# Mutating a minibinder against a LisH domain-containing protein

The target is a LisH domain-containing protein from Bdelloidea.

Target sequence: MSFTSDEVNYLIYRYLSESGFVHSAYLFGLESHIAHTSINGNIVPPGALLSLIQKGLYYTEAELSIGDVSFNRCRSMLYAENIS

Starting binder sequence: SETRRQFLAARRRGPEAAAEFLAREIAREDGREEEYREIFRELERDDPELVESHLDLFEELMRRAEGDPEAQREVLRAARDALREIGERRRRQ

Co-folded model of the target and the binder:
């Protein structure tokens, strides 16, 4: 499942308005036609864009960690003992 | 807020009344009310959907700024700047 452009634009609009970038929010809302999308903004919690980004970072970190935890610990020990 | 209540009352009368209210409110700092009214009149003839978008965004942003008079003033400035940009683009053509 992926986001539509209208959904992404709504998240950006909300981020801009919630962060105090009101001039940017106003112009972006006009250009992206936010008022004419089918998105029910009332169900979108504050900080939704930041939350999704944070979850993406956690997911990416977990993905990189799965196979390498033991390897990285071993490399640290090897390199600490063999630094020369 | 009083500004938001007055805007909503004007909108119940029709989009032309809401646009006139908005033009008056955004002109409080620079006195250019007639300029903003003229831009809205041109848009009402040529692109009434864009007028409705302006009104919808103003309403939503003022609602989010409820209880914060400085934030509401910034919404008015944003509305003014957006309207001036639209007017300028139309005159360059």
């Amino acid at each position: 499942m992926s986001f539509t452009s209208d959904e992404v634009n709504y998240l950006i609009y909300r981020y801009l308005s919630e962060s105090g970038f009101v001039h940017s929010a106003y112009l972006f809302g006009l250009e992206s036609h936010i008022a004419h999308t089918s998105i029910n903004g009332n169900i979108v919690p504050p900080g939704a864009l930041l939350s999704l980004i944070q979850k993406g970072l956690y997911y990416t970190e977990a993905e990189l960690s799965i196979g390498d935890v033991s390897f990285n610990r071993c490399r640290s020990m090897l390199y600490a003992e063999n630094i020369s | 807020s009083e500004t938001r209540r007055q805007f909503l009352a004007a909108r119940r009368r029709g989009p032309e009344a809401a646009a006139e209210f908005l033009a008056r409110e955004i002109a409080r700092e620079d006195g250019r009310e007639e300029e903003y009214r003229e831009i809205f009149r041109e848009l009402e003839r040529d692109d009434p959907e864009l007028v409705e978008s302006h009104l919808d965004l103003f309403e939503e942003l003022m609602r989010r700024a409820e209880g914060d008079p400085e934030a509401q003033r910034e919404v008015l400035r944003a509305a003014r700047d957006a309207l001036r940009e639209i007017g300028e683009r139309r005159r360059r053509q």

All structures and binding effects here are computed, so however plausible, they remain unmeasured predictions.

## Isoleucine in place of Phe58, proline in place of Leu61

Can I put isoleucine at binder position 58 and proline at 61 without losing binding?

Prediction: No, binding likely drops sharply against the baseline, the best design so far, which here is the starting binder. Phe58 and Leu61, in the binder's fourth helix, both rest against target Tyr26, and the variant cannot be placed reliably on the target. Proline tends to break helices, but either mutation could be responsible.

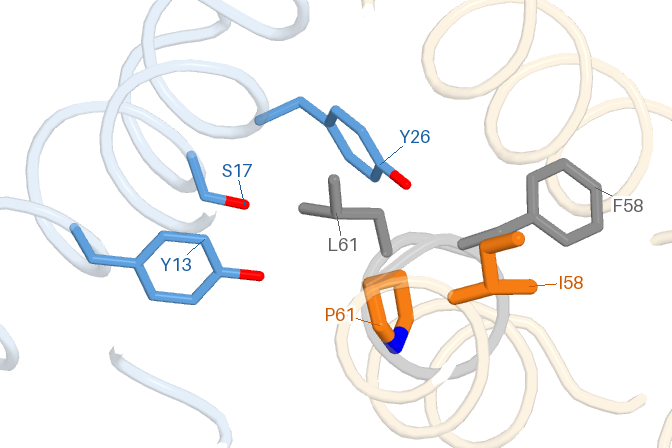
Isoleucine 58 and proline 61 near target Tyr13, Ser17 and Tyr26, with old side chains gray, new ones orange and target residues blue. Throughout, dashed lines are the polar contacts of just the one model drawn; the text counts only contacts that most of the models share.

## Phenylalanine in place of Leu57, lysine in place of Asp81

Do phenylalanine at 57 and lysine at 81 make this a weaker binder?

Prediction: Yes, weaker. Leu57 nestles among target Tyr13, Tyr26, Gly29 and Leu30, while Asp81, in the fifth helix, hydrogen-bonds to target His23. The variant's binding mode is uncertain, so extra bulk and reversed charge both remain suspects.

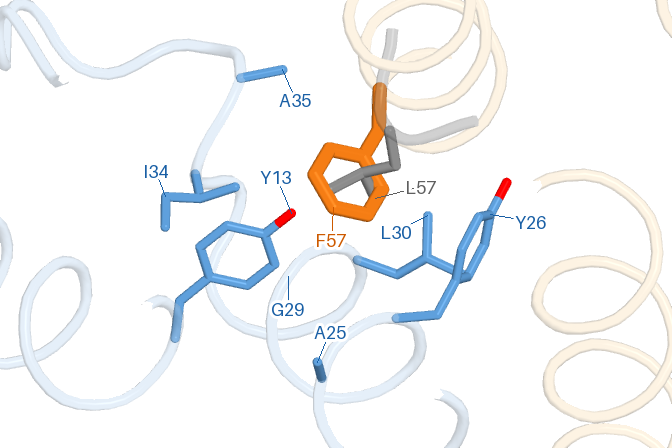
Phenylalanine in place of Leu57, near target Tyr13, Tyr26, Gly29 and Leu30.

## Glutamate in place of Ser53

Would you expect glutamate in place of Ser53 to help the binder engage the target?

Prediction: Yes, it should help. Ser53, in the fourth helix, hydrogen-bonds to target His36. Glutamate bonds instead to His33, in a target loop, and lies against both histidines. Its longer reach and hydrogen-bond-accepting carboxylate probably suit this pair. The variant becomes the baseline.

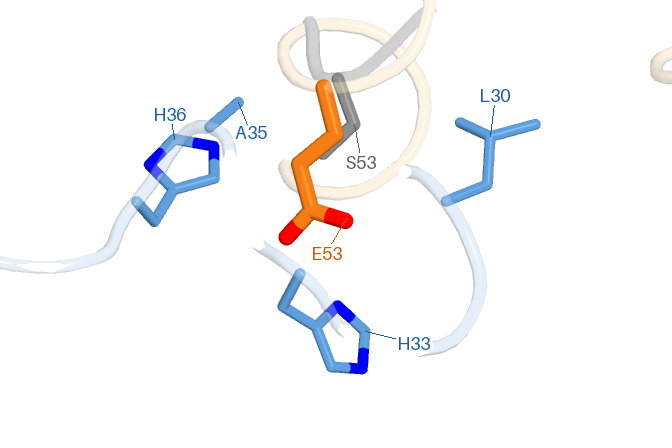
Glutamate in place of Ser53, near target His33 and His36.

## Tryptophan in place of Leu50

Is tryptophan in place of Leu50 affinity-enhancing, affinity-reducing or neutral?

Prediction: Affinity-reducing. Leu50, in the fourth helix, only grazes target Leu30. Tryptophan offers more surface, yet no dependable complex emerges. The ring may not fit, though so faint a contact explains little.

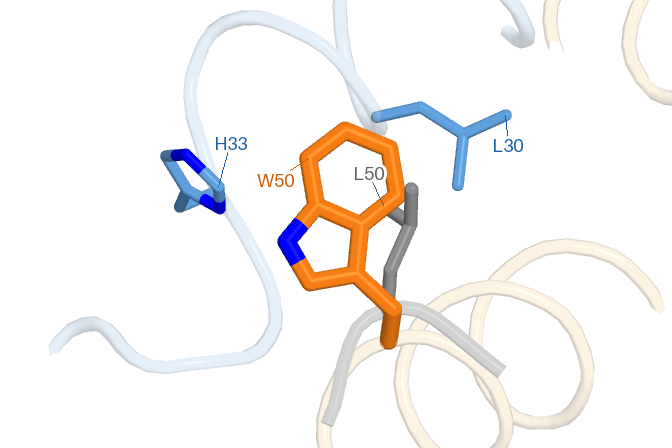
Tryptophan in place of Leu50, near target Leu30 and His33.

## Alanine in place of Arg64, asparagine in place of Ala78

Can I order alanine at 64 with asparagine at 78 and keep binding?

Prediction: No, binding likely falls steeply. Arg64, in the fourth helix, touches the like-charged target Arg14. Ala78, in the fifth, sits against target Val22, His23 and Tyr26. The variant has no clear placement. Crowding by asparagine is plausible, but the pairing prevents a firm attribution.

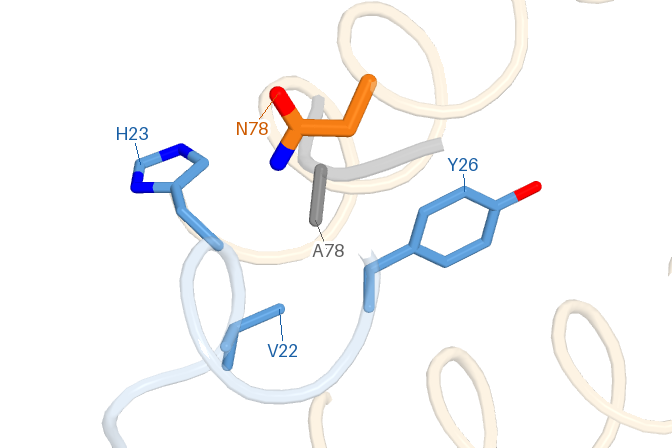
Asparagine in place of Ala78, near target Val22, His23 and Tyr26.

## Leucine in place of Phe58

Does leucine in place of Phe58 weaken the binder?

Prediction: Yes, greatly. Phenylalanine's contact with target Tyr26 gives way to an uncertain complex. Leucine is also hydrophobic, so the ring's size or flat shape may be what matters.

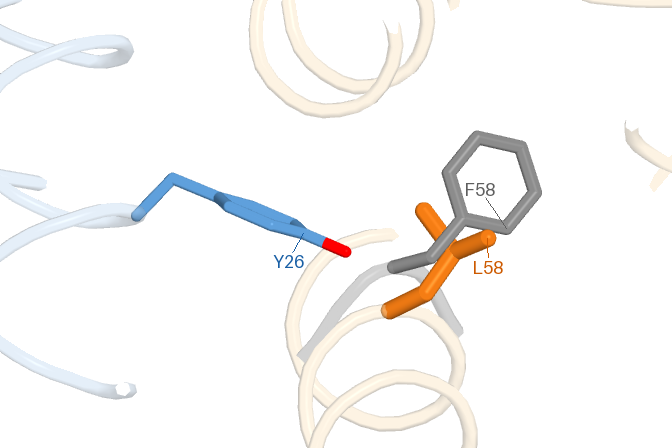
Leucine in place of Phe58, beside target Tyr26.

## Methionine in place of Phe58

Would you expect methionine in place of Phe58 to aid engagement?

Prediction: No, it should hinder engagement severely. Methionine is flexible and often sits well against aromatics such as target Tyr26, but no trustworthy arrangement appears. As with leucine, the missing ring may have supported the interface or the binder's own fold.

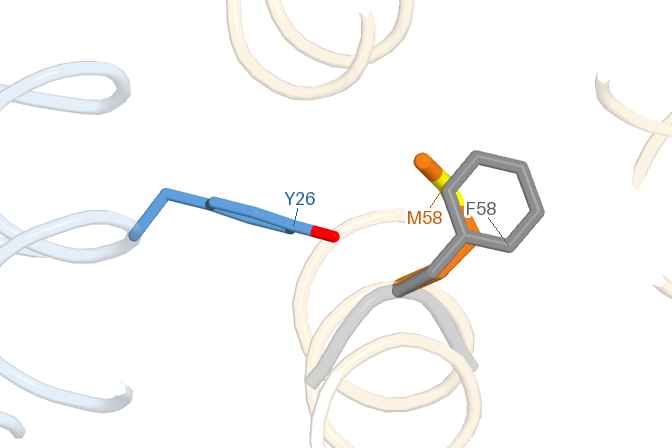
Methionine in place of Phe58, beside target Tyr26.

## Glutamate in place of Val75

How would you classify glutamate in place of Val75: enhancing, reducing or neutral?

Prediction: Strongly affinity-reducing. Val75, in the fifth helix, makes a nonpolar contact with target Val22, and the variant finds no settled position. Burying a carboxylate against valine would probably cost water contacts with nothing to replace them.

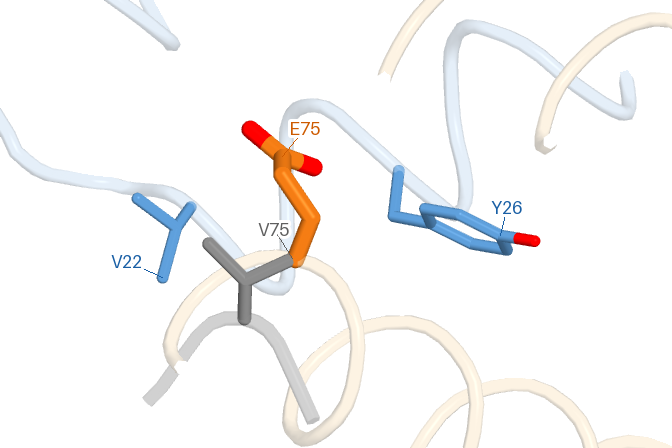
Glutamate in place of Val75, near target Val22 and Tyr26.

## Leucine in place of Glu53, tyrosine in place of Glu74

Can I swap in leucine at 53 and tyrosine at 74 without worrying about binding?

Prediction: No, binding likely suffers badly. In the baseline, Glu53 hydrogen-bonds to target His33, and Glu74, in the fifth helix, to target His23. Both carboxylates disappear, and the modelled complex becomes unreliable. Either loss could matter.

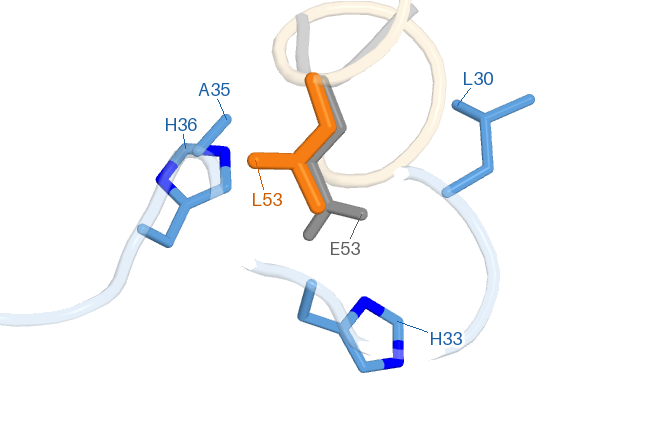
Leucine in place of Glu53, overlaid on the baseline's pose near target His33 and His36.

## Lysine in place of Glu53

Does lysine in place of Glu53 make the binder weaker?

Prediction: Yes, much weaker. Glutamate's contacts with target His33 and His36 have no credible counterpart in the variant. Lysine is long too, but it is positive and cannot accept hydrogen bonds, which suggests that these histidines want an acceptor, as serine and glutamate both are.

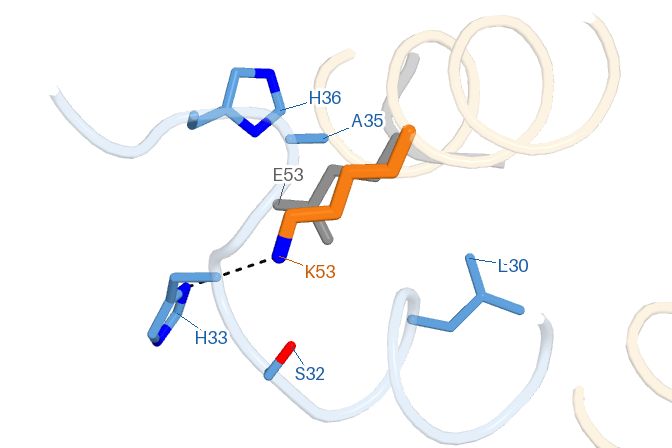
Lysine in place of Glu53, near target His33 and His36.

## Histidine in place of Glu53, phenylalanine in place of Leu57

Would you expect histidine at 53 and phenylalanine at 57 to help?

Prediction: No, they should hinder engagement. His53 gives up the hydrogen bond to target His33, but touches target Leu30, His33, Ala35 and His36 and bonds to the backbone of Ile34 and Ala35. Phe57 keeps leucine's partners and adds target Ile34 and Ala35.

Elsewhere, binder Asp56 trades contact with target Ala35 for a bond to His36, while binder His54 loses its backbone bond to target Tyr26 and Phe58 loses its contact there. Disturbance around Tyr26 may outweigh the gains, though neither mutation is isolated.

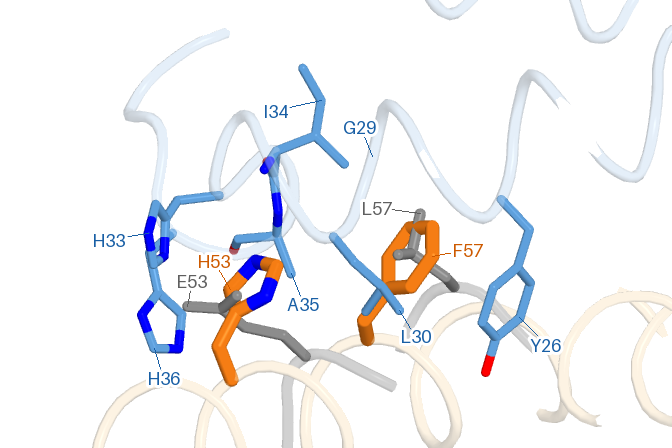
Histidine 53 and phenylalanine 57, near target Tyr26, Leu30, His33, Ile34, Ala35 and His36.

## Phenylalanine in place of Ala82

Does phenylalanine in place of Ala82 count as enhancing, reducing or neutral?

Prediction: Strongly affinity-reducing. Ala82, in the fifth helix, lies against target Tyr26. With phenylalanine the binder cannot be positioned convincingly, perhaps because the ring overfills the gap.

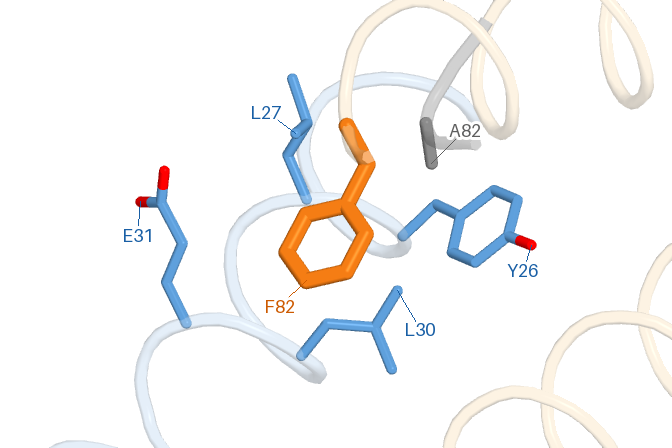
Phenylalanine in place of Ala82, near target Tyr26, Leu27, Leu30 and Glu31.

## Serine in place of Leu61, glutamine in place of Arg89

Can I order serine at 61 with glutamine at 89 and keep binding?

Prediction: Yes, binding should hold about steady. Ser61 still touches target Tyr26, while Gln89, in the fifth helix, gives up arginine's salt bridge to target Glu31. Nearby contacts reshuffle: binder Val75 reaches target Tyr26, for instance, and binder Glu74 loses its bond to target His23. Neither original side chain seems essential, although the effects could offset each other. With no gain, the baseline stays.

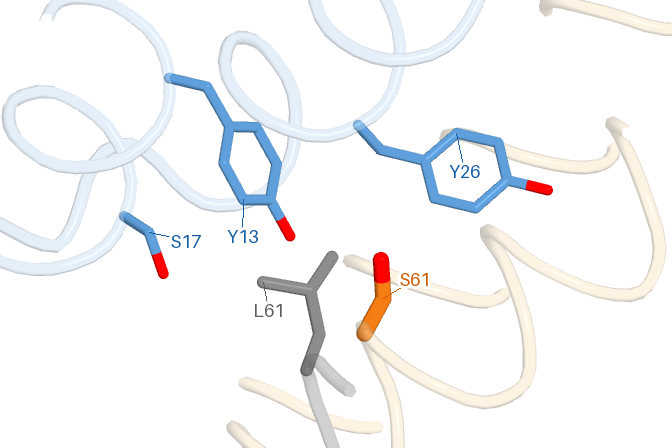
Serine in place of Leu61, near target Tyr13, Ser17 and Tyr26.

## Arginine in place of Ala78

Does arginine in place of Ala78 weaken the binder?

Prediction: Yes, drastically. Alanine's methyl group tucks against target Val22, His23 and Tyr26, whereas the variant has no well-defined fit. A long, charged side chain probably finds no room.

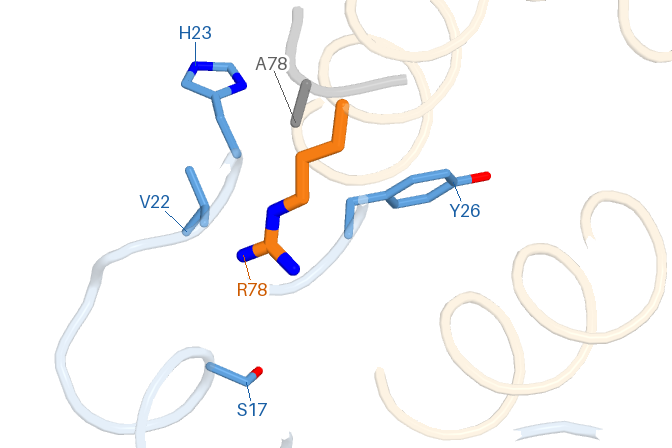
Arginine in place of Ala78, near target Ser17, Val22, His23 and Tyr26.

## Valine in place of Ala78

Would you expect valine in place of Ala78 to improve engagement?

Prediction: No, it should hinder engagement greatly. Valine keeps the site nonpolar, yet alanine's seat against target Val22, His23 and Tyr26 is not reliably reproduced. Even a small branched side chain appears too big.

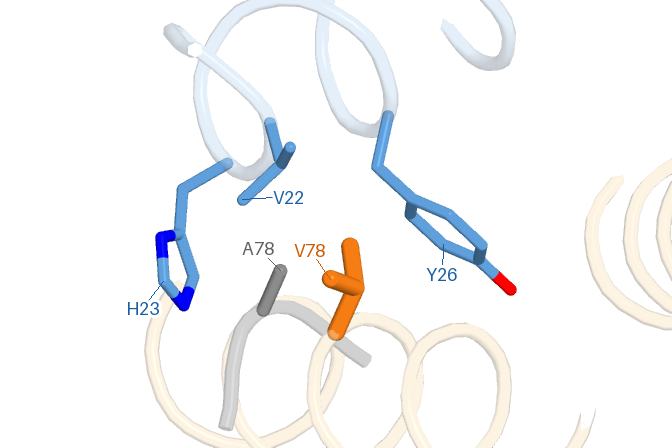
Valine in place of Ala78, near target Val22, His23 and Tyr26.

## Glycine in place of Ala78

Is glycine in place of Ala78 enhancing, reducing or neutral for affinity?

Prediction: Affinity-reducing, though less so than valine or arginine. The complex is again uncertain. Glycine cannot crowd target Val22, His23 or Tyr26, but it removes the methyl that touches them and may loosen the helix. Alanine seems to match the space.

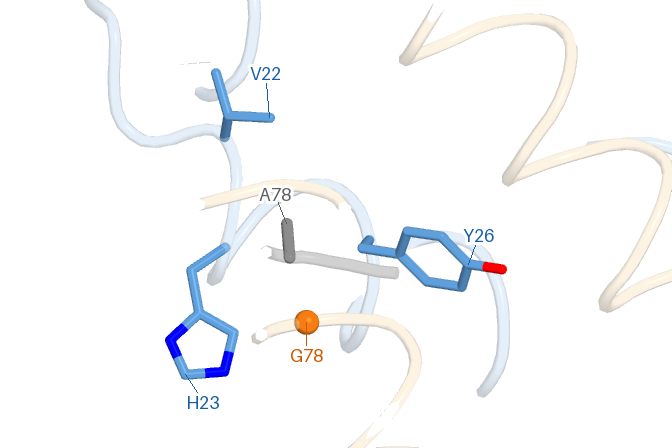
Glycine in place of Ala78, near target Val22, His23 and Tyr26.

## Glutamine in place of Arg64

Can I use glutamine in place of Arg64 without losing binding?

Prediction: Yes, binding should improve. Arginine puts a positive charge beside target Arg14, while neutral glutamine hydrogen-bonds to target Ser17. Relieved repulsion and the new bond may both contribute. This variant, carrying Glu53 and Gln64, becomes the baseline.

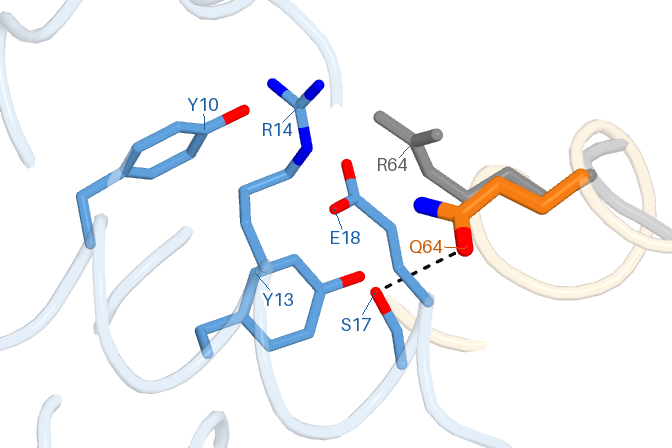
Glutamine in place of Arg64, near target Tyr13, Arg14, Ser17 and Glu18.

## Methionine in place of Gln64, valine in place of Ala78

Do methionine at 64 and valine at 78 make this a weaker binder?

Prediction: Yes, far weaker. Methionine lacks the amide that bonds to target Ser17, valine adds bulk against target Val22, His23 and Tyr26, and no firm placement results. Valine was already very damaging alone, so this says little about methionine.

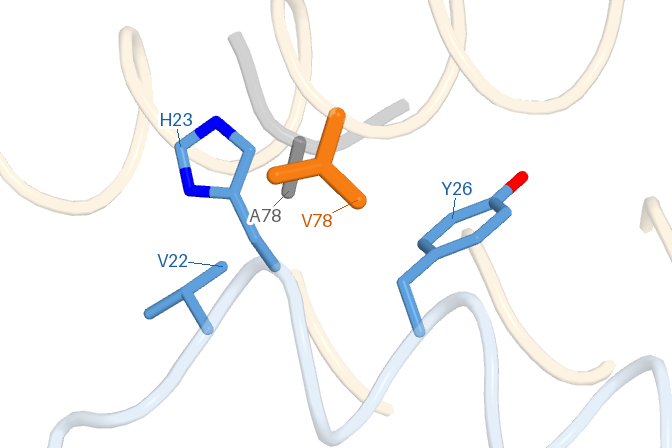
Valine in place of Ala78, near target Val22, His23 and Tyr26.

## Aspartate in place of Glu60, valine in place of Ala82

Would you expect aspartate at 60 and valine at 82 to help?

Prediction: Yes, they should help. Glu60, in the fourth helix, only brushes target Tyr13, but the shorter aspartate hydrogen-bonds to it. Val82 keeps alanine's contact with target Tyr26 and extends to Leu27, perhaps filling space that phenylalanine overfills. Binder Phe58 now meets target Tyr26 through a backbone hydrogen bond instead of packing, and binder Glu53 and His54 ease away from target His33 and Leu30, respectively. The credit cannot be divided, and both mutations join the baseline.

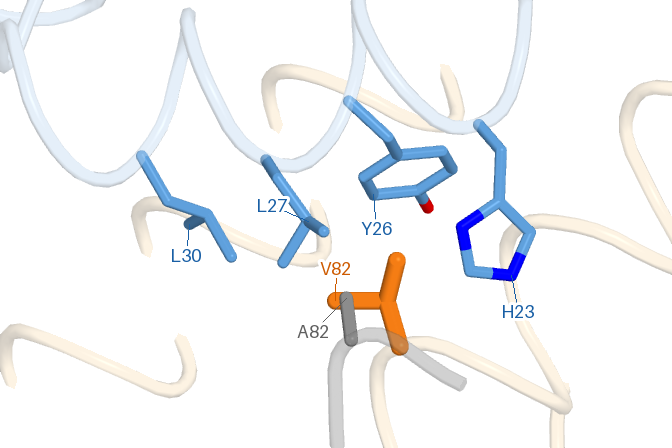
Valine in place of Ala82, near target His23, Tyr26, Leu27 and Leu30.

## What the predictions favor for this target

The best design carries Glu53, Asp60, Gln64 and Val82. It is predicted to bind far better than the starting binder, with a confidently modelled interface.

Final binder sequence: SETRRQFLAARRRGPEAAAEFLAREIAREDGREEEYREIFRELERDDPELVEEHLDLFEDLMRQAEGDPEAQREVLRAARDVLREIGERRRRQ

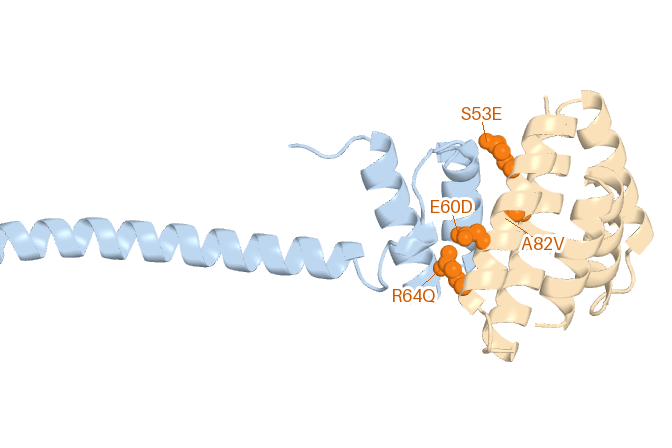
The final complex, with the target pale blue, the binder pale orange and side chains that differ from the start as orange spheres.

The predictions favor two binder helices gathered around target Tyr26, which meets binder His54, Leu57, Phe58, Leu61, Ala78, Ala79 and Val82. Size matters here: alanine is preferred at 78, and a small nonpolar side chain at 82. Leucine serves at 57, where both variants containing phenylalanine fare worse. Phenylalanine is preferred at 58, although its final contacts do not fully explain why.

Around this center, the predictions favor polar partners: binder Glu53 for target His33 and His36, neutral Gln64 for target Ser17 and, with less direct evidence, Asp60 for target Tyr13 and Asp81 for target His23. Binder Arg89 pairs with target Glu31 but seems dispensable.

They disfavor positive charge at binder positions 53 and 64, glutamate at 75, large rings at 50 and 82, leucine or methionine at 58, and any tested departure from alanine at 78.